The target is Hfq, a bacterial RNA-binding protein. The site combines exposed strands, neighboring helical residues and a long loop, offering both nonpolar side chains and backbone groups available for hydrogen bonds.

Target sequence: MPAEKTQNVQDVFLNYIRKNKAPVTIFLVNGVKLQGIVTWFDNFSLLLRRDGHTQLVYKHAISTIMPASPVQLFEPTKEEVEA

Starting binder, a 65-residue miniprotein with three helices: SDEEIEMLEMAIEFLREYREVRRDPEALERAQRRYGFVMFVDPDEEQIERLIRMFEEELREARRR

Predicted complex (target, then binder):
Amino acid sequence: MPAEKTQNVQDVFLNYIRKNKAPVTIFLVNGVKLQGIVTWFDNFSLLLRRDGHTQLVYKHAISTIMPASPVQLFEPTKEEVEA
Amino acid sequence: SDEEIEMLEMAIEFLREYREVRRDPEALERAQRRYGFVMFVDPDEEQIERLIRMFEEELREARRR
Repeated sequence: MPAEKTQNVQDVFLNYIRKNKAPVTIFLVNGVKLQGIVTWFDNFSLLLRRDGHTQLVYKHAISTIMPASPVQLFEPTKEEVEA
Repeated sequence: SDEEIEMLEMAIEFLREYREVRRDPEALERAQRRYGFVMFVDPDEEQIERLIRMFEEELREARRR
């Protein structure tokens, strides 16, 4: 069942860009582009901040998110971490 | 900028692979991790083609600068 532990790649990605305050472009399914920094997210949505404004974006409206710089999504490297 | 061109090239390559692998969860996961892009919805082929066209246009503009 190796695929089980990688099913939350969305959360890994969203946590990365949120923690690093990485600028992103969000591409919506309707062709609209939104730019900003993701400041928070949950299972259904995220908050995008730009120029002092915060916008709620639902995940079901998002096609993909393009960071301004390449993102390294770590494979789960099992080092000495125990739980 | 050079980073913008790199990101756009990677995004286009990812979308082309996504179109091939989106029905195979393990291959999709590998592609998303390899390129650093994540799909949030599962767009149909028309939507994927539209995204690719958008990225190709952005890439053409970035290269003209």

All structures and outcomes here are computed, so they are plausible predictions that no measurement has confirmed. Each round makes replacements in the binder and is compared with the reference, the best design so far.

## Round 1

Q: What do M7Q and E20R, both in helix 1, do?

A: They are predicted to strengthen binding, and both carry forward. Met7 packs against target Pro67, Ser69 and Pro70; glutamine lies along the same loop and hydrogen-bonds to the Pro67 backbone. Position 20 makes no lasting contact either way, though neither replacement is tested alone.

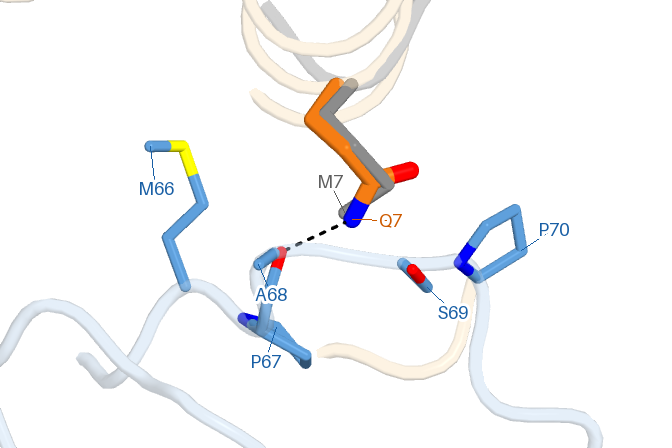
M7Q beside target Met66 to Pro70, with the old side chain gray, the new one orange and target residues blue. Dashes in these pictures mark polar contacts in a single prediction; the text goes by what most predictions agree on, which may be fewer bonds.

## Round 2

Q: What if Q7M restores methionine, alongside F55L in helix 3?

A: Computed binding drops sharply. Methionine cannot make glutamine's hydrogen bond to target Pro67, while the smaller Leu55 keeps target Phe27 but loses Thr64. Either loss could contribute.

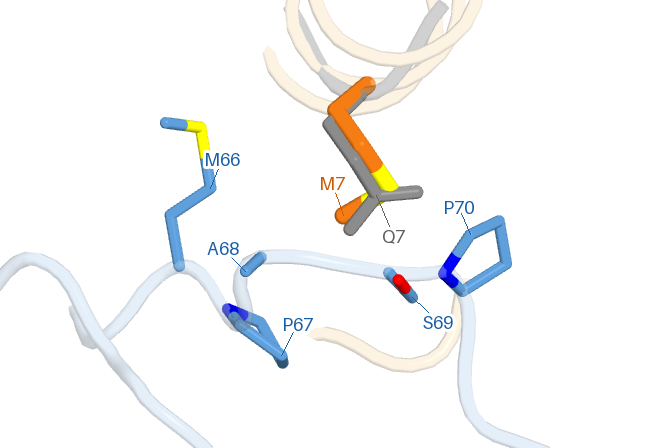
Q7M beside target Met66 to Pro70.

## Round 3

Q: How do R33S in helix 2 and G36P in the following loop fare?

A: The calculation strongly disfavors them. Arg33 rests against target Val9, Leu73 and Phe74 and hydrogen-bonds to the Leu73 backbone, while Gly36 only grazes the target. The variant cannot be placed reliably; serine may be too short, or proline too rigid.

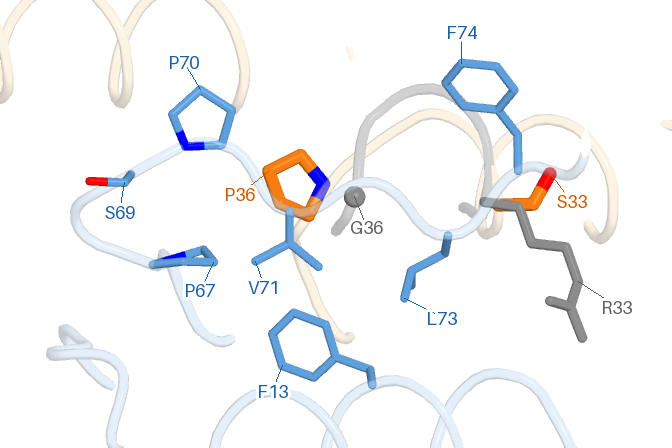
R33S and G36P, overlaid on the reference pose, near target Phe13, Pro67, Leu73 and Phe74.

## Round 4

Q: What does R33D do alone?

A: Predicted affinity falls steeply, and no dependable pose emerges. Aspartate reverses the charge and probably lacks the reach for arginine's contacts with target Val9, Leu73 and Phe74, a limitation serine shares.

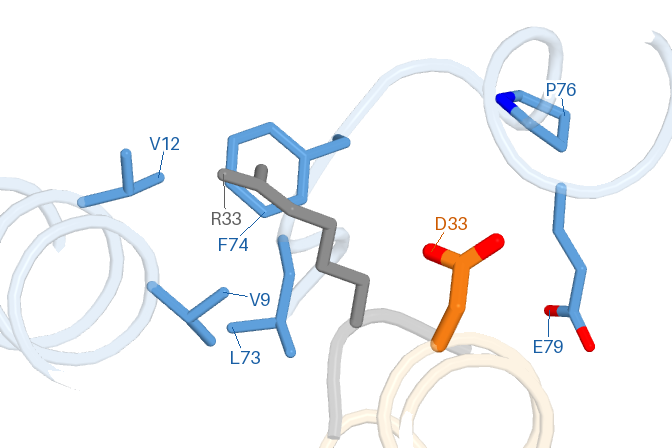
R33D near target Val9, Leu73 and Phe74.

## Round 5

Q: What follows from L51A and E58A in helix 3?

A: The predicted loss is large. In the reference, Leu51 touches target Ser63 and Glu58 forms a salt bridge with target Lys33. The variant's placement is uncertain, but alanine offers little bulk and no charge for those roles.

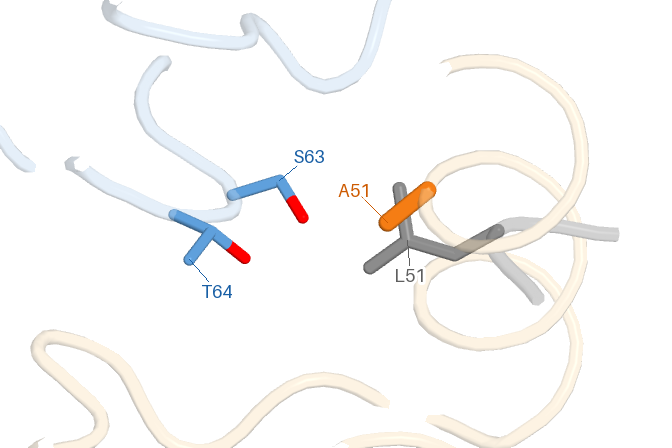
L51A beside target Ser63 and Thr64.

## Round 6

Q: How does L8M in helix 1 compare?

A: Computed binding goes down. Leu8 sits against target Met66, which the new methionine only brushes. A branched side chain may fill this spot better than a flexible, linear one.

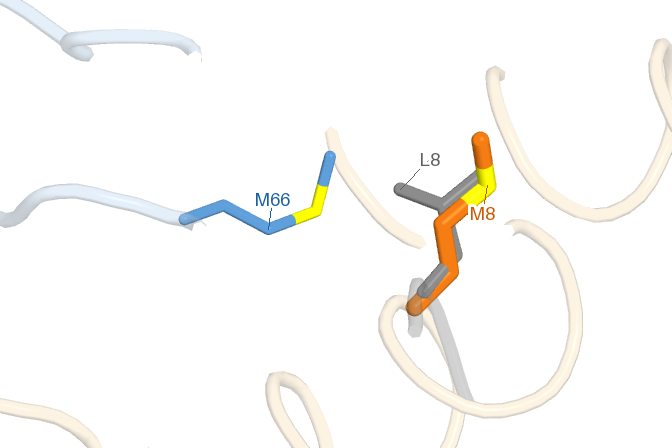
L8M beside target Met66.

## Round 7

Q: What about L8A with F40Q, in the loop between helices 2 and 3?

A: The pair is predicted to weaken binding greatly, leaving no trustworthy pose. Leu8 covers target Met66, and Phe40 nestles among target Gln10, Leu14, Lys59, Ile62 and Ile65. Both replacements remove nonpolar surface, a plausible cause.

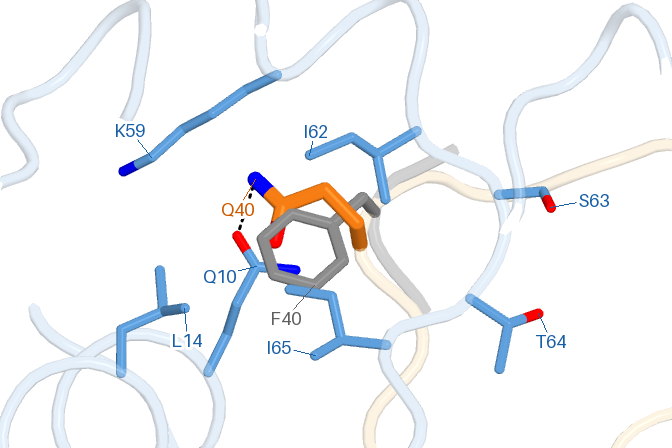
F40Q among target Gln10, Leu14, Lys59, Ile62 and Ile65.

## Round 8

Q: How does that binder loop respond to F37M and V41P?

A: Predicted affinity plunges, and the pose becomes uncertain. In the reference, Phe37 meets target Met66 and Pro67, and Val41 meets target Val29 and His60. Losing the aromatic ring could matter, as could proline's constraint on the backbone next to binder Phe40.

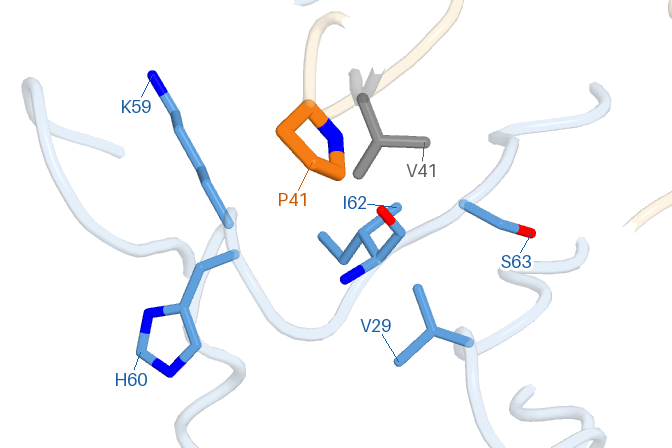
V41P near target Val29, His60 and Ile62.

## Round 9

Q: What happens with Q7F and E58K?

A: Computed binding goes far down, with no reliable placement. Phenylalanine cannot supply the side-chain hydrogen bond to target Pro67, and lysine puts a positive charge where Glu58 pairs with target Lys33. Their effects cannot be separated here.

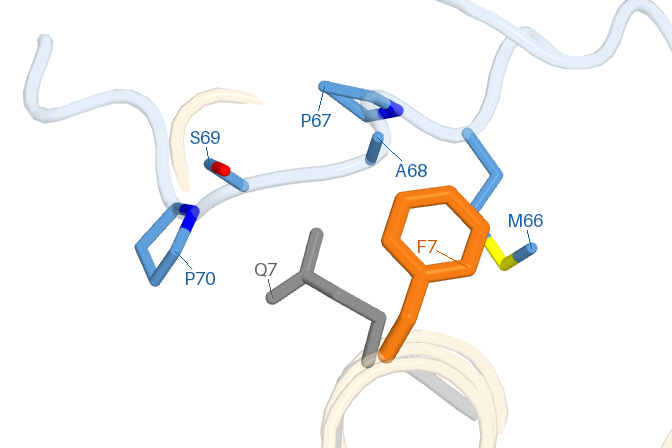
Q7F, overlaid on the reference pose, beside target Met66 to Pro70.

## Round 10

Q: What is the effect of L51V?

A: It brings a large predicted loss and leaves the pose unresolved. Leucine's modest contact with target Ser63 hardly explains so much; its length may also support the binder's own fold.

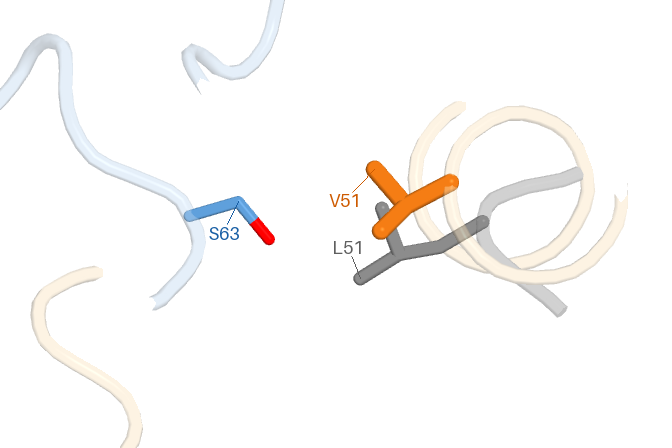
L51V beside target Ser63.

## Round 11

Q: How does E3D, early in helix 1, fare?

A: Predicted affinity rises, and Asp3 joins the reference. Glu3 hydrogen-bonds to target Ser69, whereas the shorter aspartate only skims target Ala68 and Ser69. These contacts do not explain the improvement.

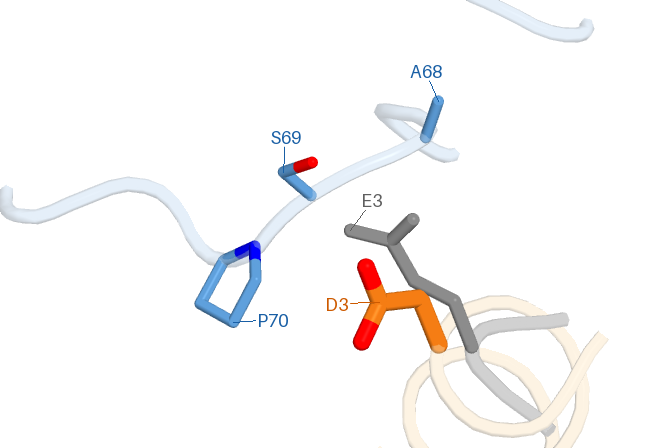
E3D near target Ala68, Ser69 and Pro70.

## Round 12

Q: What does F40Q do by itself?

A: It is strongly disfavored by the calculation, and again no convincing pose emerges, even with binder Leu8 intact. A polar amide is probably a poor substitute for a ring lodged against target Leu14, Ile62 and Ile65.

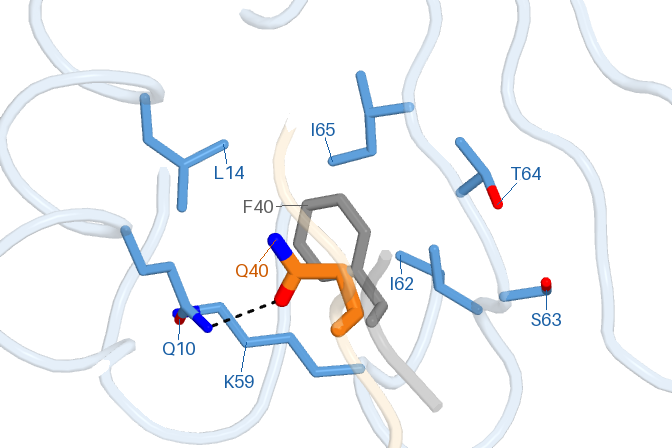
F40Q with target Leu14 and Ile62 to Ile65.

## Round 13

Q: And V41A, one position along?

A: It is predicted to weaken binding. Valine's packing against target Val29, His60 and Ile62 disappears, as does that of binder Glu58 against target Lys33. Ala41 gains a backbone hydrogen bond with target Ile62, apparently too little to compensate.

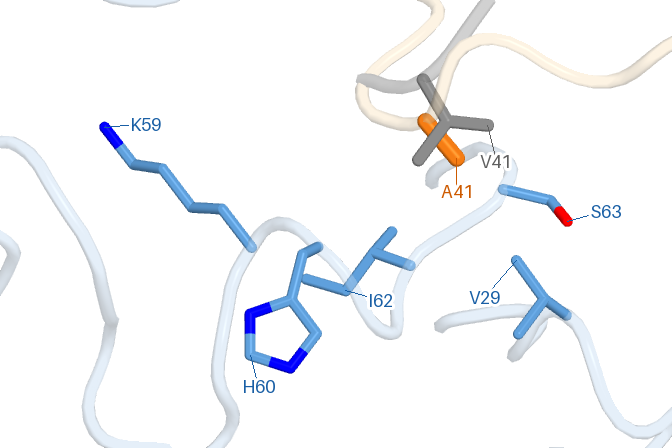
V41A near target Val29, His60 and Ile62.

## Round 14

Q: What comes of P43L in the loop and M54Q in helix 3?

A: The predicted gain is large, and both enter the reference. Met54 lies against target Phe27 and Gly31; glutamine keeps the ring contact and hydrogen-bonds to the Gly31 backbone. Leu43 lightly touches target Val29 and Ser63, where proline has no consistent contact. Binder Leu51 also gains target Phe27, while binder Val41 loses target Val29. The new bond, a less constrained loop, or both may be responsible.

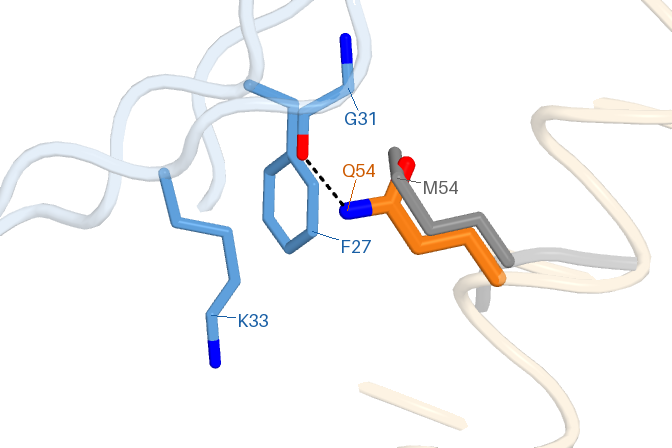
M54Q beside target Phe27, Gly31 and Lys33.

## Round 15

Q: How does L8M fare when paired with F37L?

A: Computed binding falls markedly. Position 8 still meets target Met66, but Leu37 only grazes the target Met66 and Pro67 surface that phenylalanine covers. Binder Gln7 also loses a hydrogen bond to target Ser69. The missing ring may matter, though L8M alone was already unfavorable.

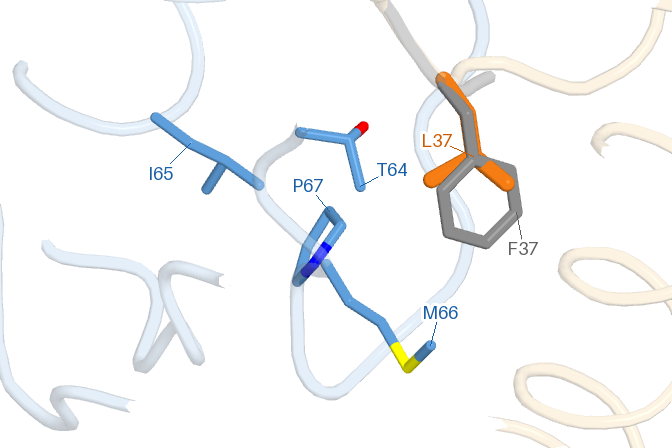
F37L beside target Thr64 to Pro67.

## Round 16

Q: What does shortening the amide side chain through Q7N do?

A: Predicted affinity drops substantially. Asparagine retains the hydrogen bond to target Pro67 and contact with Pro70, but loses Met66 and the bond to the Ser69 backbone. Binder Phe37 also loses target Pro67. Reach seems to matter as well as the amide.

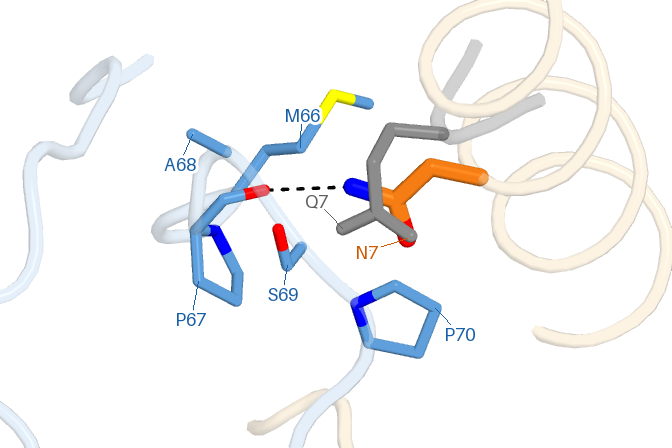
Q7N along target Met66 to Pro70.

## Round 17

Q: How does Q54L compare?

A: The calculation disfavors it. Leucine still leans on target Phe27, but its side chain cannot hydrogen-bond to the Gly31 backbone, suggesting that this polar contact is useful.

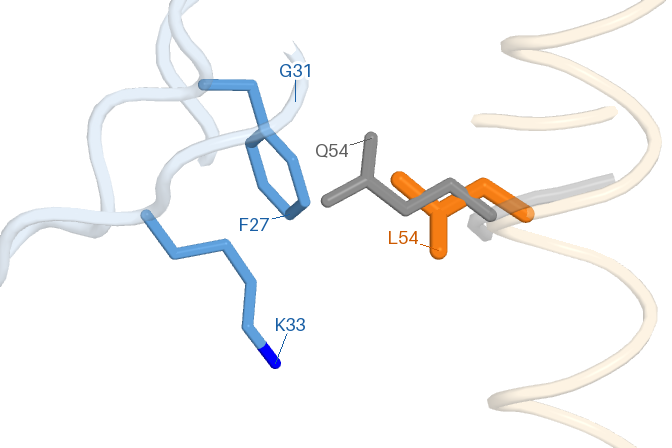
Q54L near target Phe27, Gly31 and Lys33.

## Round 18

Q: What results from L51V with Q54R?

A: Together they are predicted to weaken binding severely. Val51 keeps target Ser63 but loses Phe27. Arg54 preserves the bond to target Gly31, yet brings positive charge near target Lys33. Elsewhere, binder Val38 loses its hydrogen bond to target Thr64, and binder Phe55 leaves target Met66. Repulsion may contribute, but L51V was costly alone.

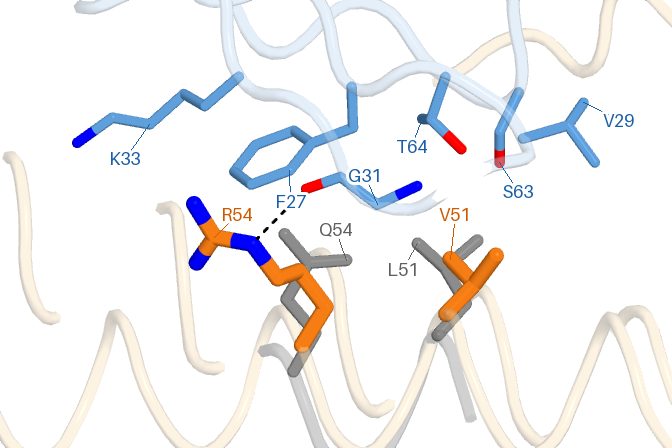
Q54R and L51V near target Phe27, Gly31, Lys33 and Ser63.

## Round 19

Q: What do L8I and F55L do together?

A: Computed binding is about unchanged, so the reference stays. Ile8 keeps target Met66, while Leu55 holds target Phe27 but loses Thr64 and Met66. New contacts may offset the losses: binder Met39 makes a backbone hydrogen bond to target Gln10, and binder Leu43 settles against target Ser63.

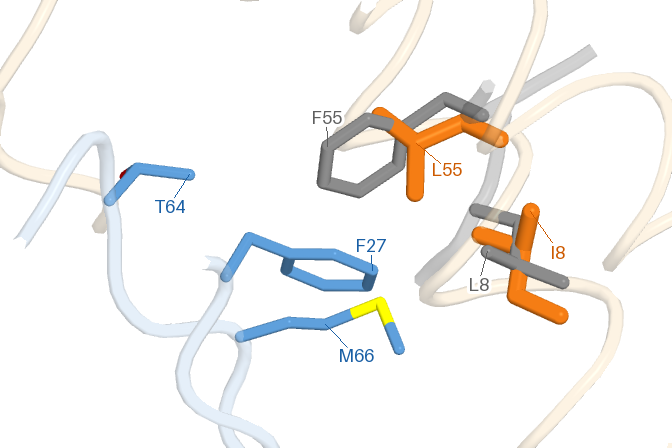
F55L and L8I beside target Phe27, Thr64 and Met66.

## What the predictions favor

The best design comes from round 14. It carries E3D, M7Q, E20R, P43L and M54Q, and is predicted to bind far better than the start, with a confidently modelled interface.

Final sequence: SDDEIEQLEMAIEFLREYRRVRRDPEALERAQRRYGFVMFVDLDEEQIERLIRQFEEELREARRR

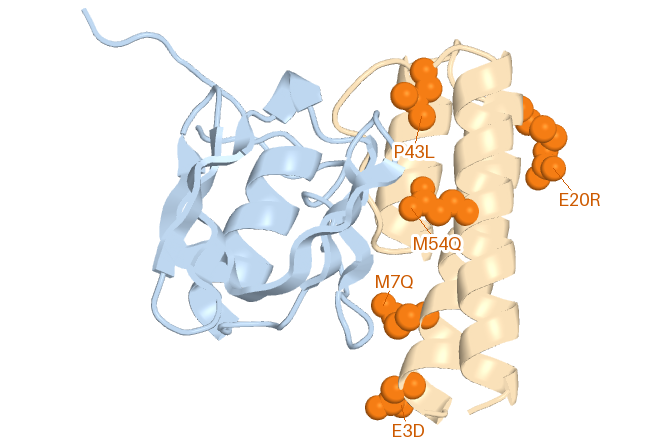
The final complex, with the target pale blue, the binder pale orange and side chains that differ from the start as orange spheres.

The predictions favor a nonpolar binder loop anchored by Phe40, whose ring sits among target Leu14, Ile62 and Ile65 while its backbone pairs with target Ser63. Around it, they prefer branched nonpolar side chains of sufficient size: binder Val41 against target His60, Leu51 against target Phe27 and Ser63, and Leu8 against target Met66.

They also favor long polar side chains that both pack and reach the target backbone: binder Gln7 to target Pro67 and Ser69, binder Gln54 to target Gly31, and binder Arg33 to the target loop around Phe74. Support for an aromatic binder Phe37 and an acidic Glu58 comes only from paired replacements, and binder Phe55 can give way to leucine, at least alongside L8I.

The calculations argue against shortening binder positions 7, 33, 41 or 51 and against a polar amide at 40. More tentatively, they discourage proline at 36 or 41 and positive charge near target Lys33.